# Fitting a helical minibinder to a bacterial HU protein

The chemical problem at this site is to cover a patch of small and hydrophobic side chains while accommodating both acids and arginines around its rim. The target is an HU family DNA-binding protein from a Bacteroidota bacterium, and the binder is a 64-residue, three-helix miniprotein. Structures and outcomes here all come from computation, not from an assay.

Target sequence: MKGSRLPFPLRSCGRYGPATVDLPTPMTRRDLVQEISQRTGLSRSDASAALKALLEALEEALQRGEEVQLRRFGRFSLKYQRARKARLITAKKEISVPPRLKIHFTPAAALAKAIAHNPALLKRFEPK

Starting binder: SSEEEIAKRAVEKVKKSGSSPAVVAATKMVFYLVLLPGGDDEESRRLLEESRRIYREAKKKERS

Predicted complex (target, then binder):
Amino acid sequence: MKGSRLPFPLRSCGRYGPATVDLPTPMTRRDLVQEISQRTGLSRSDASAALKALLEALEEALQRGEEVQLRRFGRFSLKYQRARKARLITAKKEISVPPRLKIHFTPAAALAKAIAHNPALLKRFEPK
Amino acid sequence: SSEEEIAKRAVEKVKKSGSSPAVVAATKMVFYLVLLPGGDDEESRRLLEESRRIYREAKKKERS
């Protein structure tokens, strides 16, 4: 009788949620660098420098109020949240909540479609 | 177009920092790989191939 093969080793590092111990760890910058290096043939050092330049360009564009469109991935944009008045129940006062900008990500249609109805992913993320 | 402007700014930053031609080419490659939507944009594919060629030549020079 062969033992069942676990799909991945058990993790005890505290990087996963309280409900399950088998969730994959998040992809990190280091993992991205390794992936870029493998796909392109770039050295890890050159891939790291390139990724840094990409991320800095994205940050600076958003800080200038520009949208950033990455084809097949998505679009980063700024959303305006207007000033509001909020009533503090216990203070019996209205306060003014100032306007702010938030960064919004719109996934590319193909990416969103590939995820939205994926049955394996739906099963994993179903609320209890 | 705004993706192209962002890529150009990133490349110019890398050049200004004194980075090697290999790093400049690598920066271009990563941008074109991100912008290359499964190969359906011939301009991005051509730029990616050009950048790959330049990178390989720069790396040969470093190894010599």

Each round modifies the incumbent, the best design so far, and is compared with it. Target residues are labelled as such; all others are the binder's.

## Round 1: F31Y

F31, in helix 2, rests on target L54. Predicted engagement of the target by the F31Y variant persists essentially unchanged. The tyrosine only grazes that leucine, while S1 and E3 gain backbone hydrogen bonds to target Q69, perhaps compensating. The starting design remains the incumbent.

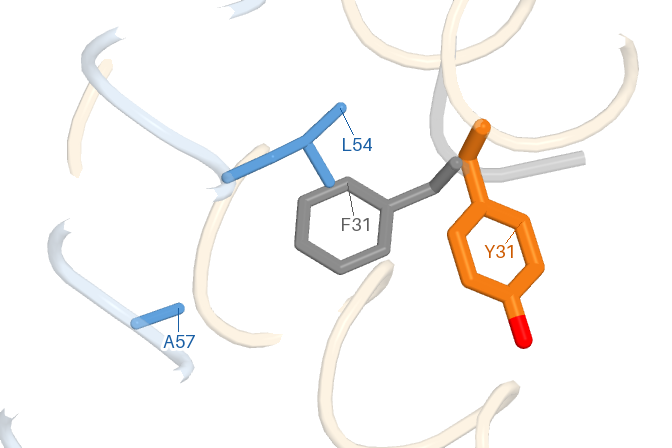
F31Y near target L54 and A57, with the old side chain gray, the new one orange and target residues blue. Only one of the repeated predictions is pictured each time, with dashes for its possible hydrogen bonds; a bond that most other predictions lack is treated as absent in the text.

## Round 2: R9Y/L35M

R9, in helix 1, lies against the like-charged target R64, and L35, in helix 2, contacts target L70. The variant's modelled grip is no tighter or looser than before. Y9 meets target A57 and hydrogen-bonds to target E60, while M35 reaches target L54 and L70. These attractive-looking contacts bring no net gain, and neither swap is kept.

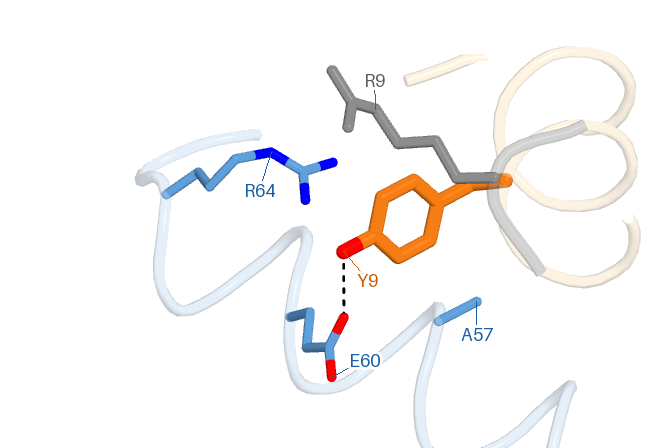
R9Y with target A57, E60 and R64.

## Round 3: V34T

V34, late in helix 2, brushes target L54, L70 and R71. The modelled complex suggests that V34T does not change binding. Threonine, similar in shape but polar, makes no lasting contact; there was probably little to lose in this pose. Valine stays.

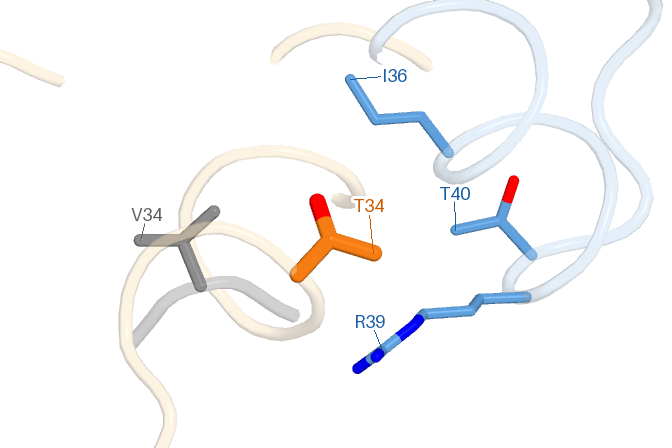
V34T with target I36, R39 and T40, the old binder superimposed on the new pose.

## Round 4: L35Q

L35 sits against target L70. L35Q appears inconsequential for predicted binding. Glutamine just skims target R71, and contacts from I6 to target A57 and F31 to target L54 disappear. Leucine is retained, although its hydrophobic contact seems dispensable.

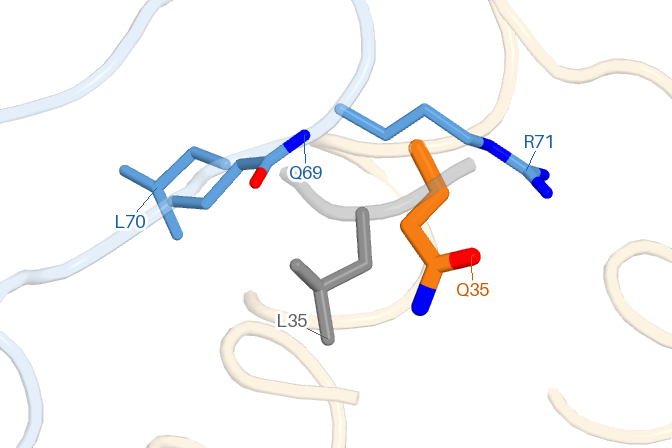
L35Q beside target Q69, L70 and R71.

## Round 5: G38E

G38, in the loop after helix 2, hardly reaches target R72. Computed engagement holds steady with G38E. The glutamate is equally marginal and forms no salt bridge, so merely being near an arginine seems insufficient. The swap is dropped.

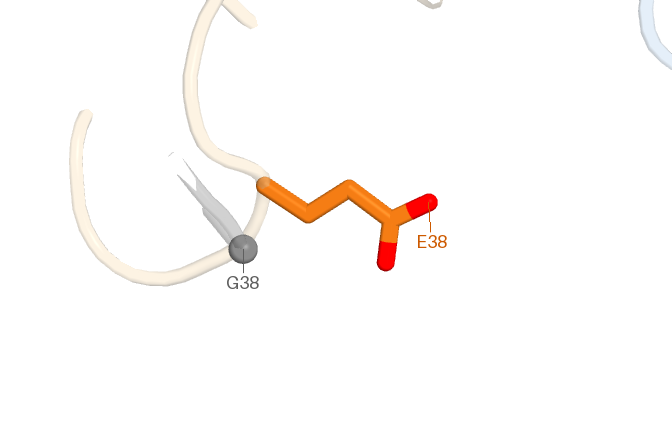
G38E, with no target residue close enough to draw.

## Round 6: M29V/L36E

M29, in helix 2, covers target T40 and L42, while loop residue L36 has no consistent partner. This variant's predicted grip is tighter than before, and it becomes the incumbent.

V29 keeps both contacts with a shorter, less flexible side chain. E36 has no stable partner in this model, though it adds negative charge to a loop near target arginines. S1 and E3 also gain hydrogen bonds to the backbone of the target's strand region. Either swap could be responsible.

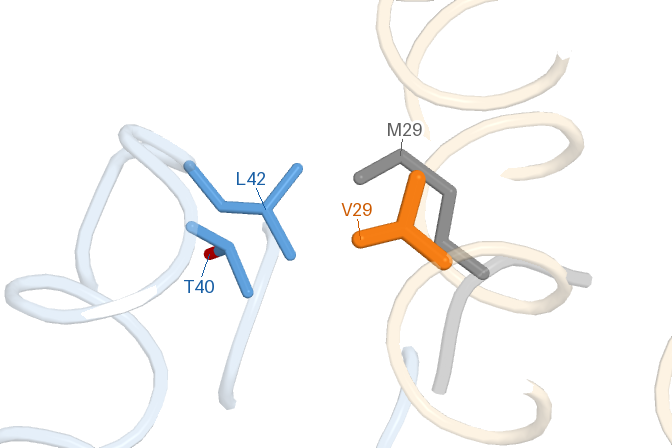
M29V against target T40 and L42.

## Round 7: V34R/Y55T

V34 currently has no lasting contact. Y55, in helix 3, lies on target L42 and D46, hydrogen-bonding to that aspartate and the backbone of target S43. The modelling suggests that V34R/Y55T greatly loosens binding, and the pair is rejected.

No reliable pose emerges. Threonine is probably too short to replace tyrosine's ring and distant hydroxyl, but arginine at 34 could also be unwelcome beside a hydrophobic patch.

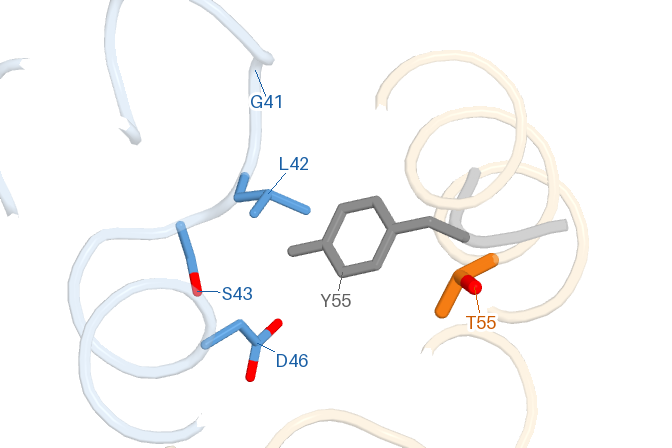
Y55T with target G41, L42, S43 and D46, the variant superimposed on the earlier pose.

## Round 8: R52I

R52, in helix 3, hydrogen-bonds to the backbone of target R39. R52I appears beneficial to predicted binding and is carried forward. Isoleucine gives up that bond and settles against target T40. As a lone swap, it earns the credit: a compact hydrophobe probably suits threonine's methyl group better than a flexible cation beside a target arginine.

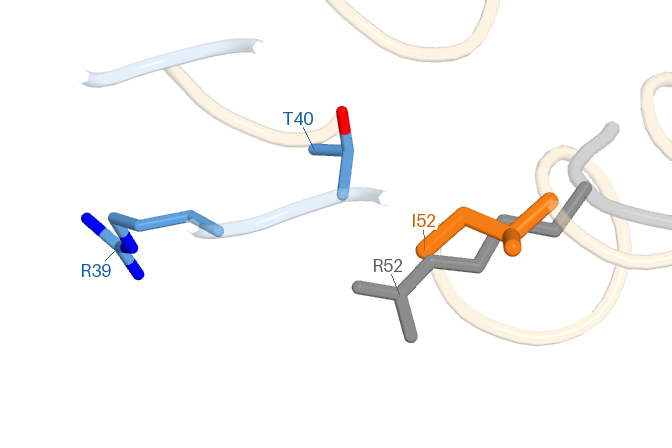
R52I next to target R39 and T40.

## Round 9: K13Y/V29A

K13, in helix 1, touches target E56 and salt-bridges to target E60; V29 contacts target T40 and L42. Modelled engagement stays about level. Y13 lies on target A53 and E56, while A29 loses steady contact. New ring packing may offset the losses, or those contacts may matter little here. Neither swap is adopted.

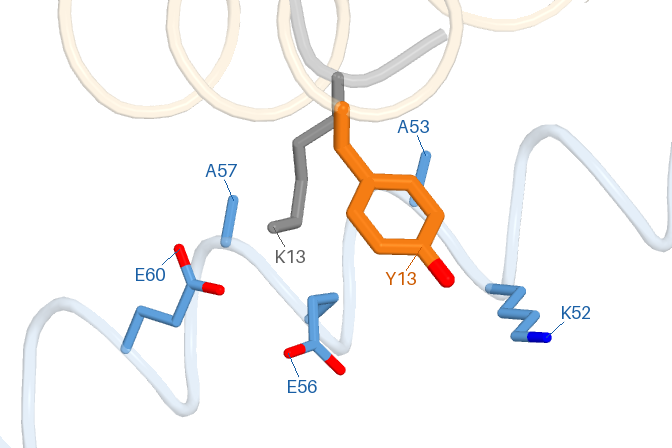
K13Y among target K52, A53, E56, A57 and E60.

## Round 10: L33F/P37A

L33, in helix 2, meets target I36 and T40, and loop residue P37 leans on target R72. The variant's expected grip is much the same as before. F33 keeps both partners and adds target R39, whereas A37 loses contact. There is evidently room for a ring at 33, but the incumbent stands.

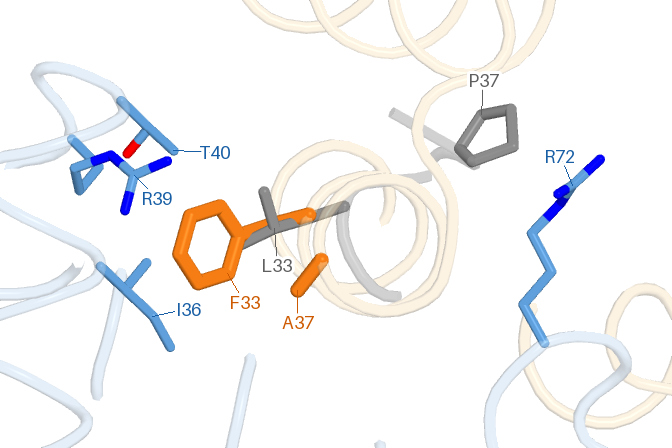
L33F/P37A with target I36, R39, T40 and R72.

## Round 11: L35Q/K59T

L35 now only grazes target R71, and K59, in helix 3, forms a salt bridge with target D46. The modelled complex suggests that L35Q/K59T leaves binding unchanged. Q35 skims target residues 70 to 73, and T59 scarcely reaches the aspartate. R63 takes over the salt bridge, which may hide the cost of removing lysine. Both swaps are set aside.

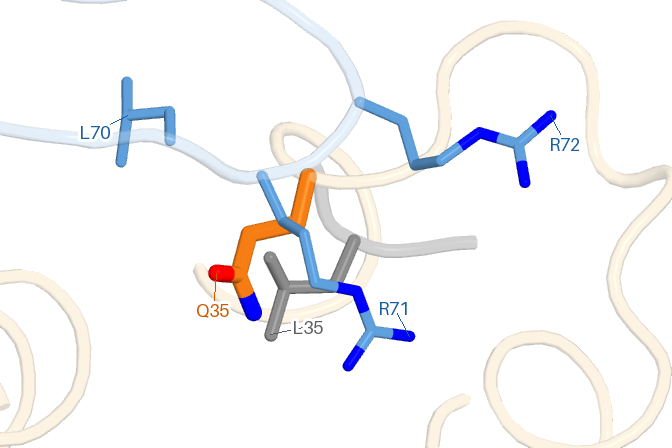
L35Q near target L70, R71 and R72.

## Round 12: L33D/L35W

L33 rests on target I36 and T40, while L35 brushes target R71. L33D/L35W appears to make no real difference to computed binding. D33 keeps the contact with target T40 and salt-bridges to target R39; W35 reaches target L55 and L70. Both positions seem to accept very different chemistry, and the incumbent is unchanged.

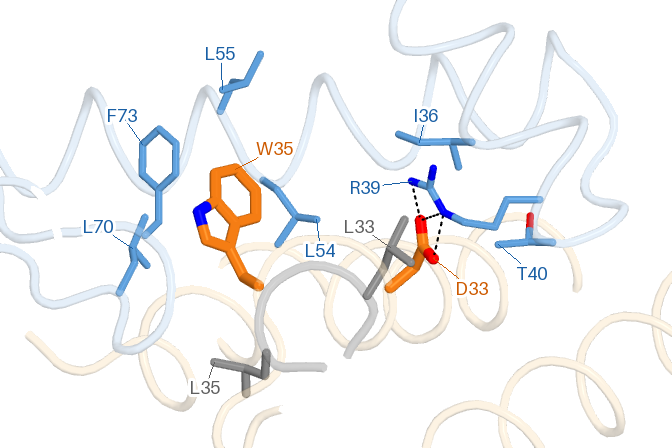
L33D/L35W with target I36, R39, T40, L54, L55, L70 and F73.

## Round 13: S2K/A10E

Both positions are in helix 1: S2 lightly touches target Q69, and A10 sits on target A53 and L54. Predicted engagement intensifies, making this variant the incumbent.

The pose shifts. K2 has no steady partner, and E10 lies on target A57 near the like-charged target E60. V23 gains contact with target A49 and F31 with target A53, while I6 leaves target A57 and V68, and R9 loses a salt bridge to target E66. The new side chains' own contacts do not explain the gain. Reseating of helix 2 might, but neither swap is isolated.

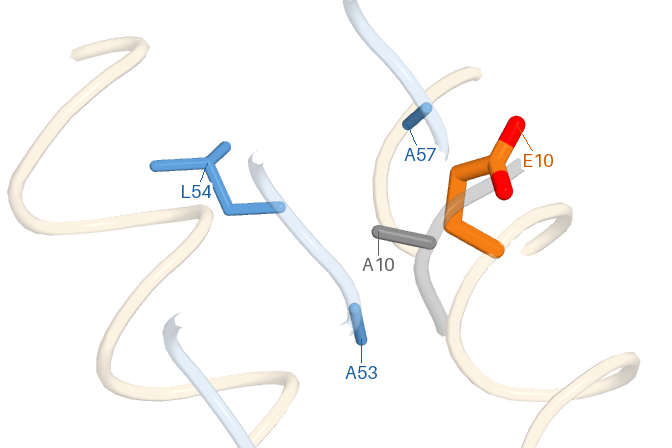
A10E with target A53, L54 and A57.

## Round 14: A22F/L33Q

A22 and L33, both in helix 2, make only glancing contacts, the first with target D46 and the second with target I36 and T40. The variant's predicted grip is far looser, and it is discarded. No dependable pose is found. Since 33 accepted phenylalanine and aspartate earlier, crowding at 22 is the likelier cause, although those tests preceded the shift.

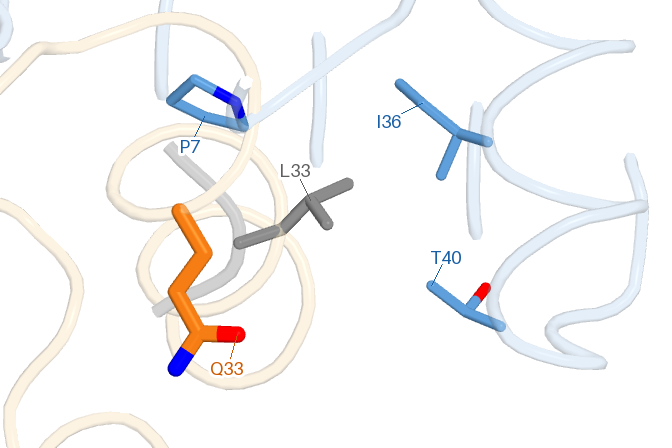
L33Q with target P7, I36 and T40, the variant overlaid on the earlier pose.

## Round 15: V23F/E36D

V23, in helix 2, contacts target A49, and in this incumbent E36 salt-bridges to both target R71 and R72. The model suggests that V23F/E36D loosens binding sharply, so neither is kept.

F23 spreads over target A49 and A50, while A26 loses target D46 and F31 loses target A53. D36 bridges only to target R72. The ring may wedge the helices apart, and aspartate may be too short to serve both arginines.

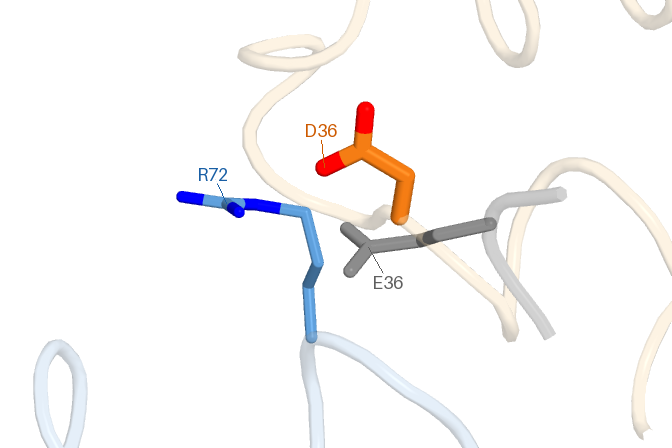
E36D beside target R72, the old binder overlaid on the new pose.

## Round 16: V34Y/S64G

V34 now nestles against target L54 and L70, while the terminal S64 has no regular partner. V34Y/S64G appears strongly detrimental to predicted binding and is rejected. Y34 touches target I36 and L54 but loses target L70. With G64 making no steady contact either, the likelier explanation is that tyrosine is too bulky for this spot.

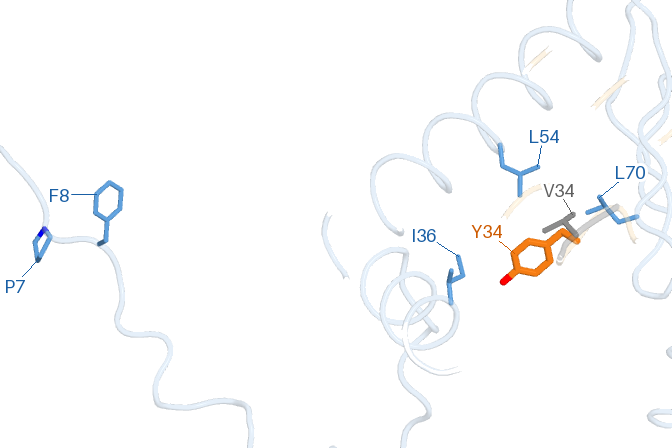
V34Y among target P7, F8, I36, L54 and L70.

## Round 17: V34I/E36G

V34 contacts target L54 and L70, and E36 pairs with target R71 and R72. Computed engagement wanes steeply, so the incumbent stays. I34 retains only the contact with target L54, and G36 forms neither salt bridge. D40 replaces D41 as a partner for target R72. Lost charge pairing is a plausible cause, though isoleucine may also fit poorly.

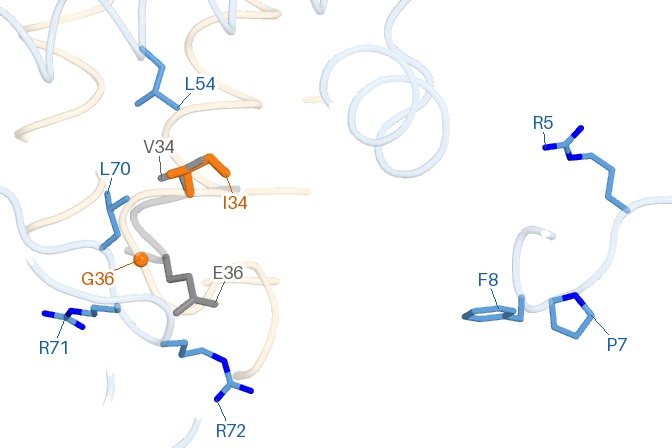
V34I/E36G with target L54, L70, R71 and R72 among the surrounding residues.

## Round 18: K13F/D41P

K13 salt-bridges to target E60 near the like-charged target R64, and D41, early in helix 3, pairs with target R72. The variant's expected grip is much weaker, and it is dropped. No trustworthy pose results. Both swaps remove a charge partner, and proline may disturb the helix. Tyrosine's earlier acceptance at 13 points tentatively to D41P.

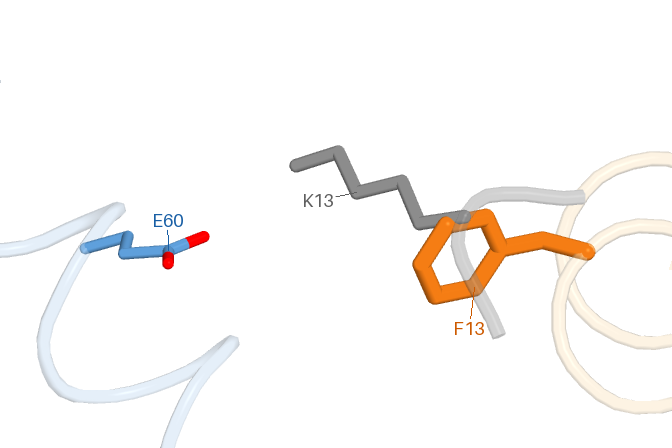
K13F near target E60, the variant placed on the earlier pose.

## Round 19: V29A/E36Q

V29 lies on target T40 and L42, and E36 bridges target R71 and R72. The modelled complex suggests that V29A/E36Q loosens binding considerably, and it is not adopted.

A29 loses steady contact, Q36 only brushes the arginines, and D41's salt bridge to target R72 disappears. Glutamine preserves length but removes charge. Because V29A was tolerated in round 9, albeit in another background, that lost charge is the stronger suspect.

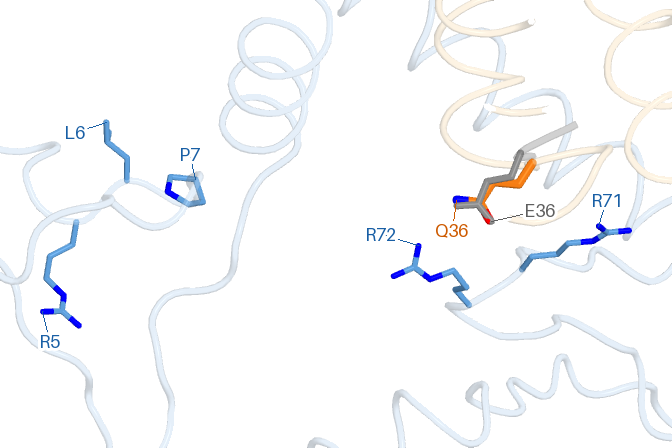
E36Q near target R5, L6, P7, R71 and R72.

## The resulting design

The best design is the round 13 variant, carrying S2K/A10E/M29V/L36E/R52I. It is predicted to bind far better than the start, with a confidently modelled interface.

Final binder: SKEEEIAKREVEKVKKSGSSPAVVAATKVVFYLVLEPGGDDEESRRLLEESIRIYREAKKKERS

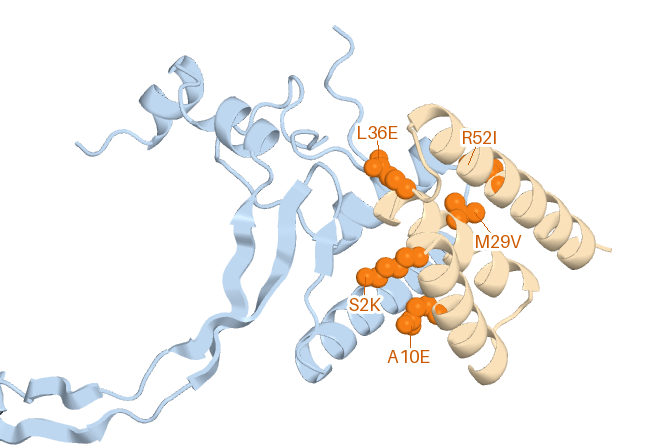
The final complex, with the target pale blue, the binder pale orange and side chains that differ from the start as orange spheres.

## What this target wants

The predictions favor a closely fitted hydrophobic face on helix 2. V23, A26, V29 and V30 cover target T40, L42, A49 and A50, while F31 and V34 meet target A53, L54, A57 and L70. On helix 3, they favor isoleucine at 52 against target T40, and keeping Y55 to pack on target L42 and hydrogen-bond to target S43 and D46.

At the rim, they favor acids facing the target's arginine loop: E36 for target R71 and R72, and D41 for target R72. Lysines at 13 and 59 complement target E60 and D46 but seem more replaceable, and positions 33 and 35 were permissive before the pose shifted.

The modelled losses argue against bulky side chains at 22, 23 and 34, shortening or neutralizing E36, and removing Y55 or D41. Each of those warnings comes from paired swaps, so the blame on any one position remains an inference.